The target is a carrier domain-containing protein from Pseudomonadota, possibly just one domain of it.

Target sequence: MSARELWLKQALSELLEVDAAQISVTQTFAEQGVDSLIGLRLTRKLEDALGVEVDLEWLFDHPSIHALAQFLDSRFGALDATPSRMDHQRRIDA

Starting antibody Fv, with heavy and light chains each numbered sequentially: VH: EVQLQESGPSLVKPSQTLSLTCSVTGDSSKYNLVNWIRKFPGNKLEYMGYIIYAGITYYNPSLKSRISITRDTSKNQYYLQLNSVTTEDTATYYCARTGRSSVLGYWGQGTTLTVSS VL: DVLMTQTPLSLPVSLGDQASISCRSSQSLLDSGGNNYLEWYLQKPGQSPKLLIYKASNRASGVPDRFSGSGSGTDFTLKISRVEAEDLGVYYCFQDYKKPFTFGAGTKLELK

Modelled complex:
């Protein structure tokens, strides 16, 4: 499990109010009860961490934690295993 | 700066359909929620529902049989319909879009609609 | 639905007074991450509502520091340390934690 997947899993655990162990990285957001409001809140957490505007469409185009993490890593660079913060310097072109 | 403006008729007769438009400008992001809210005489506010750019909607259950929210992506406009109106639907109607800190971060100016015979 | 009960509904003040408005929710607005999804809005005459406080205690951009929010879970308070004429209007609490999102009935802050 990548560091990005772990971050997303924890963020979604907080938003859905379920234990992180219950969050699947391969099931879709919709299958796990993510609606547009929860999706928007996830994008806001990502914006705070990434320092850039995050589109809700990304969750529709990459509809699981695994798919979204791959997209984010390809665009912003993979997260290190160090203390949790997004590395803006590894950002690829949008 | 994001700006929203409501438009539509100011008077509708009972049993007709209320139709309003929210025009959004100054915003290149098209993926936030656009909400509809109304304020009754006496200052009570009611949350009506939202739509996102992709067309997914949520409606307050109190209105679900009568409300429809749609959009035109080419115009960046969002539409409210409320069917079978009564005088109890007389209100000022607002559209509001999410901001960084709140679901209702940017508000339109509001448009007052009276339902009267 | 989450019922939001504001008290008082009308709050007459003199300029310079401290004002305090209570909002109580029928369900907790606190998530597992420690965020309270409680907001305060002010609507001045002839204007749209404007966000004052988000997540129970954070002032929105441009809001003077005489406004403060506090509380957690089900019991929330908005305080104005020294009321100015520009603060007059109707104050609403709002929750966006559980659908449908709901407002309090409003508190009209007005001169004695």
């Amino acid at each position: 499990m990548s560091a990005r997947e772990l971050w997303l899993k924890q963020a979604l655990s907080e938003l859905l109010e379920v234990d992180a162990a219950q969050i699947s990285v391969t099931q879709t957001f919709a299958e796990q009860g993510v609606d547009s409001l929860i999706g928007l809140r996830l994008t806001r957490k990502l914006e705070d961490a990434l320092g850039v505007e995050v589109d809700l469409e990304w969750l529709f185009d990459h509809p699981s934690i695994h798919a979204l993490a791959q997209f984010l890593d390809s665009r912003f660079g993979a997260l290190d295993a160090t203390p949790s913060r997004m590395d803006h310097q590894r950002r690829i072109d949008a | 700066e994001v700006q929203l403006q409501e438009s539509g008729p100011s008077l509708v007769k009972p049993s007709q359909t209320l139709s309003l438009t929210c025009s959004v400008t100054g915003d290149s992001s098209k993926y936030n929620l656009v909400n509809w809210i109304r304020k009754f005489p006496g200052n009570k506010l009611e949350y009506m529902g939202y739509i996102i750019y992709a067309g997914i909607t949520y409606y307050n259950p109190s209105l679900k049989s009568r409300i429809s929210i749609t959009r035109d992506t080419s115009k960046n406009q969002y539409y409210l319909q409320l069917n079978s109106v009564t005088t109890e639907d007389t209100a000022t109607y607002y559209c509001a879009r999410t901001g960084r800190s709140s679901v209702l971060g940017y508000w339109g100016q509001g448009t007052t609609l009276t339902v009267s015979s | 639905d989450v019922l939001m009960t504001q008290t008082p509904l009308s709050l007459p003040v003199s300029l310079g007074d401290q004002a305090s408005i209570s909002c109580r929710s029928s369900q907790s607005l606190l998530d597992s991450g420690g965020n309270n999804y409680l907001e305060w809005y002010l609507q001045k005459p002839g204007q749209s509502p404007k966000l004052l406080i988000y997540k129970a205690s954070n002032r929105a951009s441009g809001v003077p520091d005489r406004f403060s929010g506090s509380g957690s879970g089900t019991d929330f308070t908005l305080k104005i340390s020294r009321v100015e004429a520009e603060d007059l209007g109707v104050y609403y609490c709002f929750q966006d934690y559980k659908k449908p999102f709901t407002f309090g009935a409003g508190t009209k802050l007005e001169l004695k």

All structures and binding outcomes here are computed predictions, and none comes from an experiment.

## Variant 1: light S32G

Q: Light S32, in CDR-L1, hydrogen-bonds to the backbone of target E14. Is the S32G variant predicted to bind less or more avidly than the reference, the best design so far?

A: About equally avidly, so the starting design remains the reference. Glycine only grazes target E14 and E17. Heavy Y31 loses target L56 and E57, while heavy Y53 picks up E57. The serine's hydrogen bond appears dispensable.

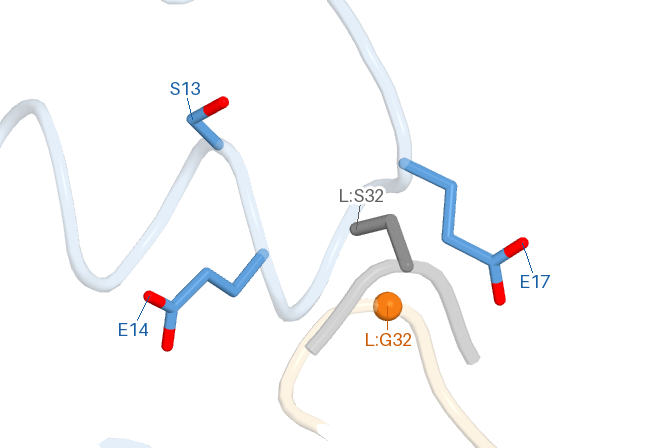
Light S32G near target S13, E14 and E17, with the old side chain gray, the new one orange and target residues blue. The close-ups each come from a single predicted structure, whose polar contacts are dashed; the text follows the consensus of the predictions, so the two can differ.

## Variant 2: light S32H

Q: Light S32H puts a ring in place of the same serine that bonds to target E14. What is the predicted impact on binding strength?

A: It is essentially unaffected, and the reference stays. Histidine rests against target E17 and bonds to it through its own backbone, while heavy Y31 loses target L56. This position seems to tolerate quite different sizes.

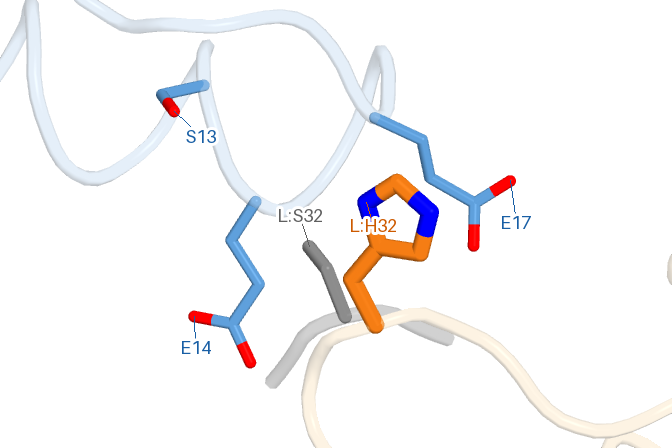
Light S32H with target S13, E14 and E17.

## Variant 3: light D31E and Y97V

Q: Light D31 brushes target E17, and light Y97 in CDR-L3 hydrogen-bonds to it. Are D31E and Y97V together predicted to harm or help the complex?

A: They harm it greatly and are dropped. No reliable binding mode emerges. Valine cannot supply the tyrosine's hydrogen bond, and glutamate may push its negative charge nearer target E17, but either substitution could be responsible.

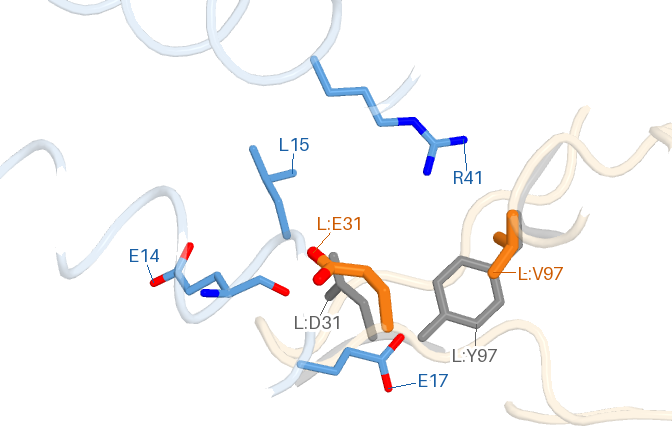
Light D31E and Y97V laid onto the reference pose, with target E14, L15, E17 and R41.

## Variant 4: heavy R100L

Q: Heavy R100, in CDR-H3, forms a salt bridge with target E47. What is R100L likely to do to predicted binding?

A: Likely diminish it, so arginine stays. The variant cannot be placed on the target with confidence. Leucine has no charge to offer E47, which suggests that this acidic spot favors a positive partner.

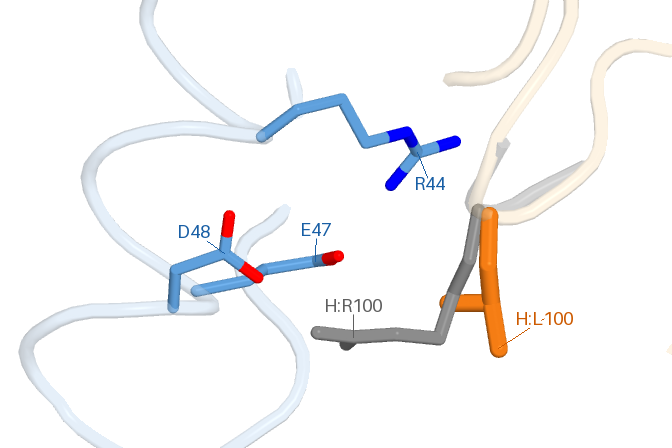
Heavy R100L laid onto the reference pose, with target R44, E47 and D48.

## Variant 5: heavy Y50T

Q: Heavy Y50, in CDR-H2, lies against target S36. Should we expect the Y50T variant to bind less or more avidly than the reference?

A: Far less avidly, by prediction, and tyrosine is kept. The model finds no dependable pose. Threonine retains a hydroxyl but is much shorter, so the ring's reach, or its support of neighboring loops, probably matters.

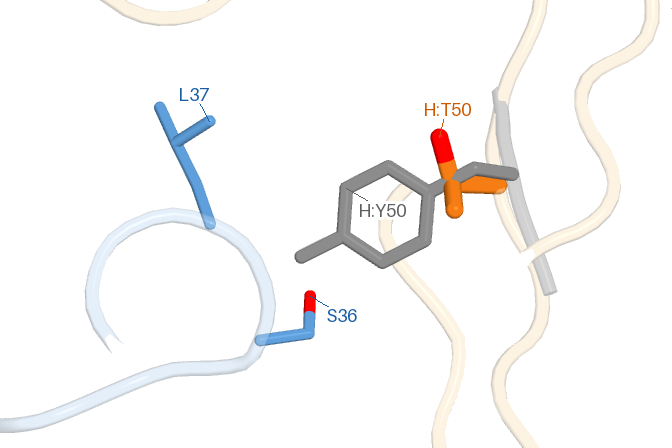
Heavy Y50T with target S36 and L37.

## Variant 6: heavy A54R and light D31P

Q: Heavy A54, in CDR-H2, has no lasting target contact, and light D31 only skims target E17. How do heavy A54R and light D31P together affect computed binding strength?

A: It increases, and this variant becomes the reference. Heavy R54 lies along target E57 and F60 and forms salt bridges with E57 and D61. Light P31 settles against target E17. The backbones of heavy R100 and light S32 gain hydrogen bonds to target R44 and E17 respectively, while heavy Y31 loses its bond to target E57.

Arginine plausibly complements an acidic patch, and proline removes a negative charge beside another. Because they arrive together, neither can take the credit alone.

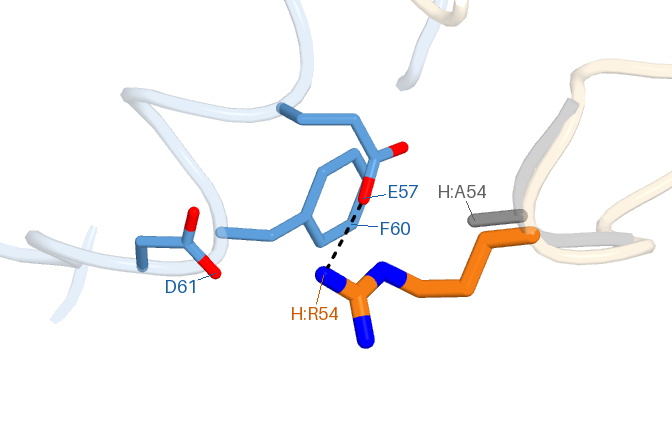
Heavy A54R with target E57, F60 and D61.

## Variant 7: heavy I52E

Q: Heavy I52, in CDR-H2, nestles against target S36, L56 and F60. Is I52E harmful or helpful to the modelled complex?

A: Harmful, and it is not kept. Glutamate makes only faint contact with target S36, and the binder shifts. Heavy Y31 and Y53 move onto target F60, and heavy L33 trades target L40 for S36. Heavy Y31 also leaves target D55, and heavy N32 loses its bond to target R44. A charge is probably a poor match for the greasy surface of L56 and F60.

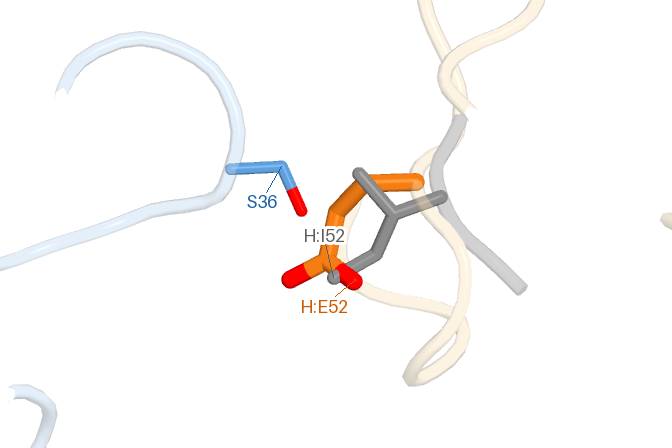
Heavy I52E near target S36, with the old binder laid onto the new pose.

## Variant 8: heavy R54W

Q: Heavy R54 covers target E57 and F60 and pairs with the charges of E57 and D61. What is R54W expected to do to binding?

A: Diminish it sharply in the prediction, so arginine remains. No convincing pose is found. Tryptophan cannot form the salt bridges, but neither could the original alanine, which did allow a pose. The rigid bulk of the ring may therefore add to the damage.

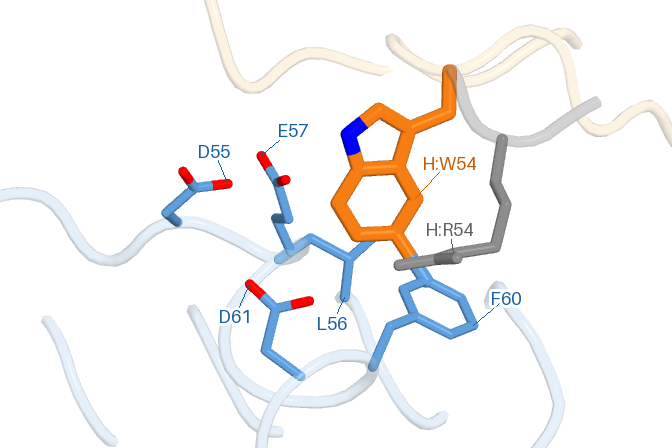
Heavy R54W with target D55, L56, E57, F60 and D61.

## Variant 9: heavy I52N and R54D

Q: Heavy I52 touches target S36, L56 and F60, while heavy R54 bridges to target E57 and D61. With I52N and R54D, is binding predicted to be less or more avid?

A: Less avid, and the reference holds. The binder adopts a different pose, in which heavy N52 hydrogen-bonds to the side chain and backbone of target S36 and heavy D54 finds no stable partner. Lost hydrophobic contact and repulsion from the target's acids are both plausible causes, and this variant cannot separate them.

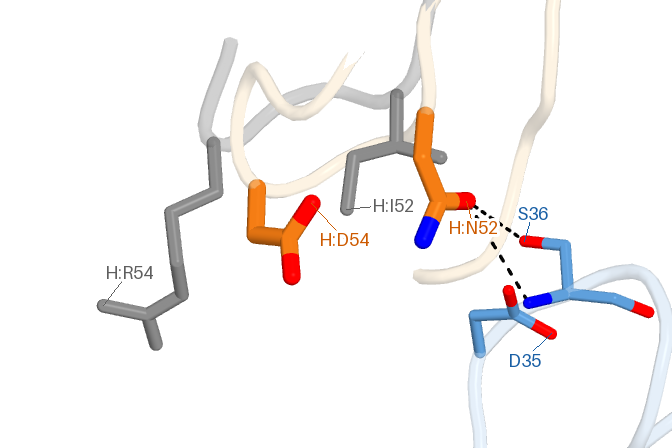
Heavy I52N and R54D with target D35 and S36, the old binder laid onto the new pose.

## Variant 10: heavy L33F

Q: Heavy L33, in CDR-H1, leans on target L40. What impact does L33F have on predicted binding strength?

A: Binding strength increases, and the reference now includes heavy F33. The ring keeps target L40 and also reaches S36, L37 and L56. It probably fills a largely hydrophobic space that leucine only partly occupies.

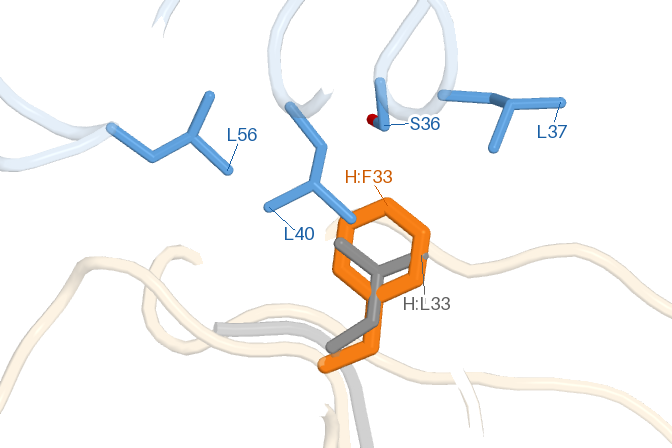
Heavy L33F with target S36, L37, L40 and L56.

## Variant 11: heavy T98G

Q: In the current reference, heavy T98 in CDR-H3 makes only glancing contact with target L40 and R44. Does T98G harm or help the computed complex?

A: It harms it, so threonine stays. Glycine has no consistent target contact, and the backbone bond from light S32 to target E17 disappears. Such small changes do not fully explain the result, though glycine may make CDR-H3 too flexible.

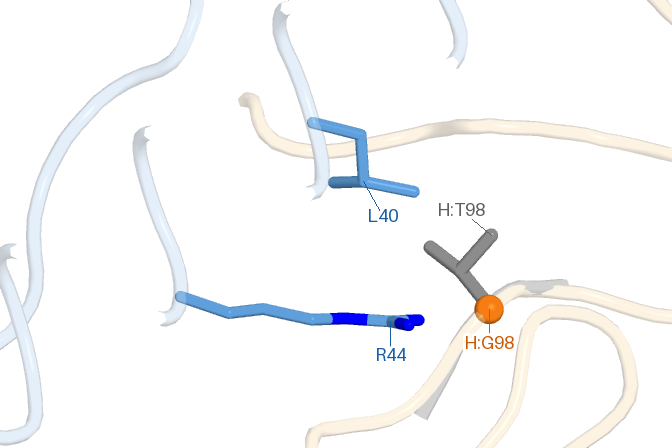
Heavy T98G with target L40 and R44.

## Variant 12: heavy Y31R

Q: Heavy Y31, in CDR-H1, now hydrogen-bonds to target E53 and rests on E53 and D55. What is Y31R likely to do to modelled binding?

A: Enhance it greatly, making this variant the reference. Arginine keeps contact with target E53, forms a salt bridge with E47 and bonds to R44 through its backbone. Heavy K30 gains contact with target D55 and a backbone-to-backbone bond with L56, and heavy Y53 meets target E57. The salt bridge and the closer seating of the loop seem to outweigh the nearby like charge of target R44.

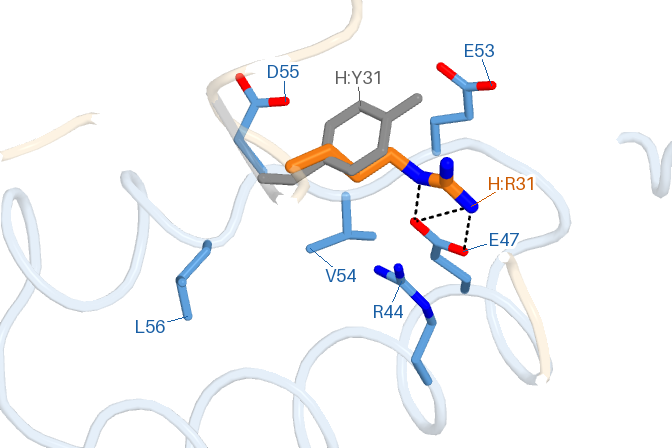
Heavy Y31R with target R44, E47, E53, V54, D55 and L56.

## Variant 13: heavy F33R

Q: Heavy F33 sits among target S36, L37, L40 and L56. Is the F33R variant predicted to bind less or more avidly than the reference?

A: Much less avidly, and it is discarded. The prediction settles on no trustworthy pose. Arginine here would probably bury its charge among leucines, without the acidic partners it finds at heavy 31 and 54.

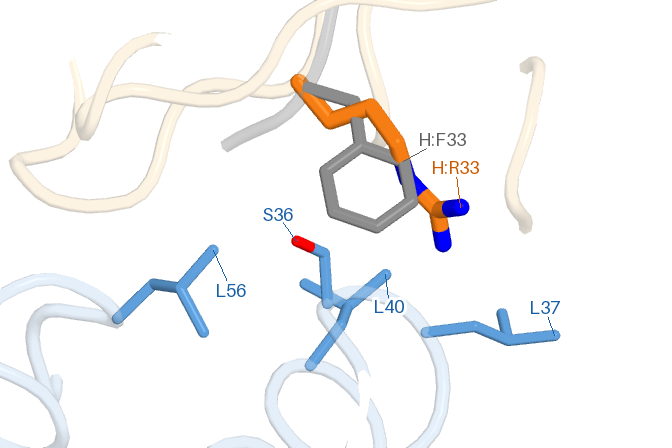
Heavy F33R laid onto the reference pose, with target S36, L37, L40 and L56.

## Variant 14: heavy F33W

Q: Heavy F33W enlarges the ring that touches target S36, L37, L40 and L56. What is the expected impact on binding strength?

A: It is roughly unaffected in the prediction, so phenylalanine stays. Tryptophan keeps target S36, L37 and L40 but not L56. Heavy T98 loses a hydrogen bond that it now makes to target R44, and light K99 leaves target L37. The site appears to accept either ring, with no reward for extra size.

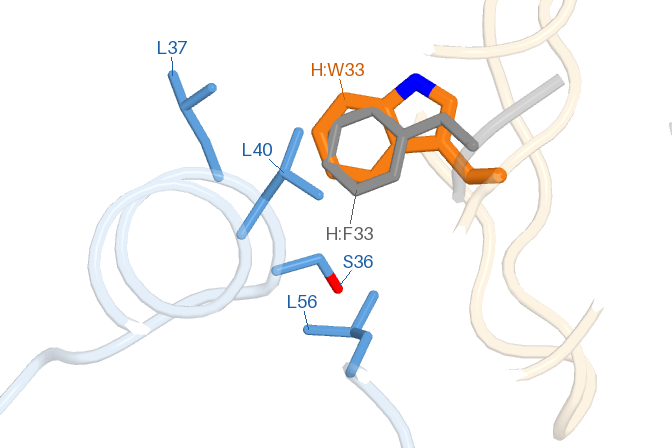
Heavy F33W with target S36, L37, L40 and L56.

## Variant 15: light F101L

Q: Light F101, in CDR-L3, presses against target L37. Is F101L harmful or helpful to the predicted complex?

A: Neither; it is roughly neutral, and the reference is unchanged. Leucine scarcely reaches target L37. Heavy F33 loses target S36 and L56, and heavy T98 its bond to target R44, but light D96 gains a salt bridge with target R41. These changes may offset one another.

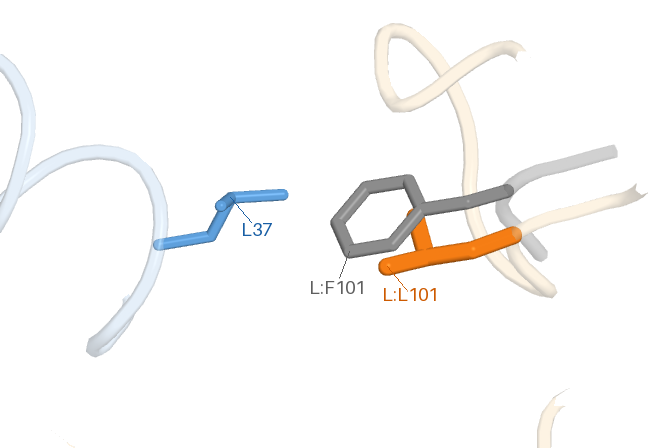
Light F101L with target L37.

## Variant 16: heavy R31K

Q: Heavy R31 pairs with target E47, touches E53 and bonds through its backbone to R44, whose like charge lies close. What is R31K likely to do to computed binding?

A: Likely diminish it, so arginine is retained. Lysine makes the same contacts, and the only loss is a backbone bond from light Y97 to target R41. The contacts therefore explain little. Arginine's broader charged group may simply fit better between the target's acids.

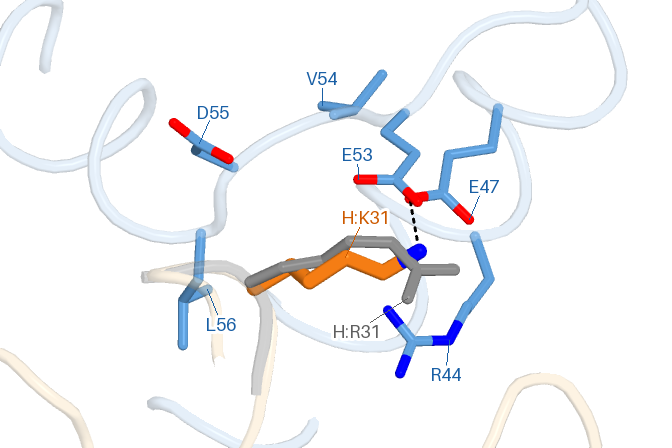
Heavy R31K with target R44, E47, E53, V54, D55 and L56.

## Variant 17: heavy R31T

Q: Heavy R31T puts a short, uncharged residue in place of the arginine that engages target R44, E47 and E53. Is this variant predicted to bind less or more avidly than the reference?

A: Far less avidly, and arginine stays. Threonine lies against target D55 and L56 instead. Heavy K30 loses its hold on those residues, and heavy F33 loses target L56. Threonine apparently cannot reach target E47, and it may displace its neighbors in the loop.

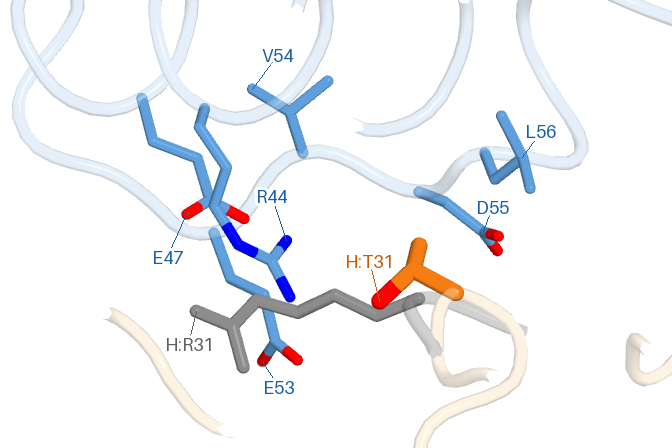
Heavy R31T with target R44, E47, E53, V54, D55 and L56.

## The final design

The best design overall is variant 12, which carries heavy Y31R, L33F and A54R and light D31P. It is predicted to bind far better than the starting design, with a confidently modelled interface.

Final sequence: VH: EVQLQESGPSLVKPSQTLSLTCSVTGDSSKRNFVNWIRKFPGNKLEYMGYIIYRGITYYNPSLKSRISITRDTSKNQYYLQLNSVTTEDTATYYCARTGRSSVLGYWGQGTTLTVSS VL: DVLMTQTPLSLPVSLGDQASISCRSSQSLLPSGGNNYLEWYLQKPGQSPKLLIYKASNRASGVPDRFSGSGSGTDFTLKISRVEAEDLGVYYCFQDYKKPFTFGAGTKLELK

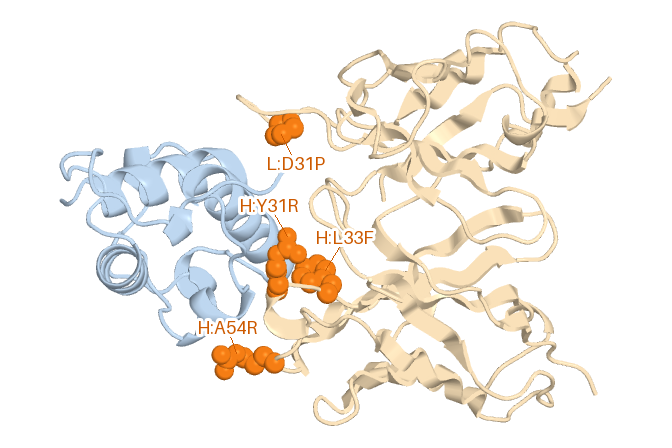
The whole final complex, with the target pale blue, the binder pale orange and side chains that differ from the start as orange spheres.

## What this target wants

The predictions favor a hydrophobic center with positive charges around it. The patch formed by target L37, L40, L56 and F60 suits an aromatic ring at heavy 33, either phenylalanine or tryptophan, and isoleucine at heavy 52. Heavy Y50 beside target S36 is also worth preserving.

Around that center, arginine is favored at heavy 31, facing target E47 and E53, where even lysine falls short. It is also favored at heavy 54, facing target E57 and D61. Heavy R100 and T98 are best kept, and both hydrogen-bond to target R44 in the final model, R100 through its backbone.

On the light chain, P31 and Y97 meet target E17, although neither is tested alone. Light 32 accepts serine, glycine or histidine, and light 101 accepts phenylalanine or leucine.

The predictions argue against putting charge into the center at heavy 33 or 52, placing tryptophan at heavy 54, and shrinking heavy 31, 50 or 98. Acidic side chains facing the target's own acids also look unfavorable, though that evidence comes only from paired substitutions.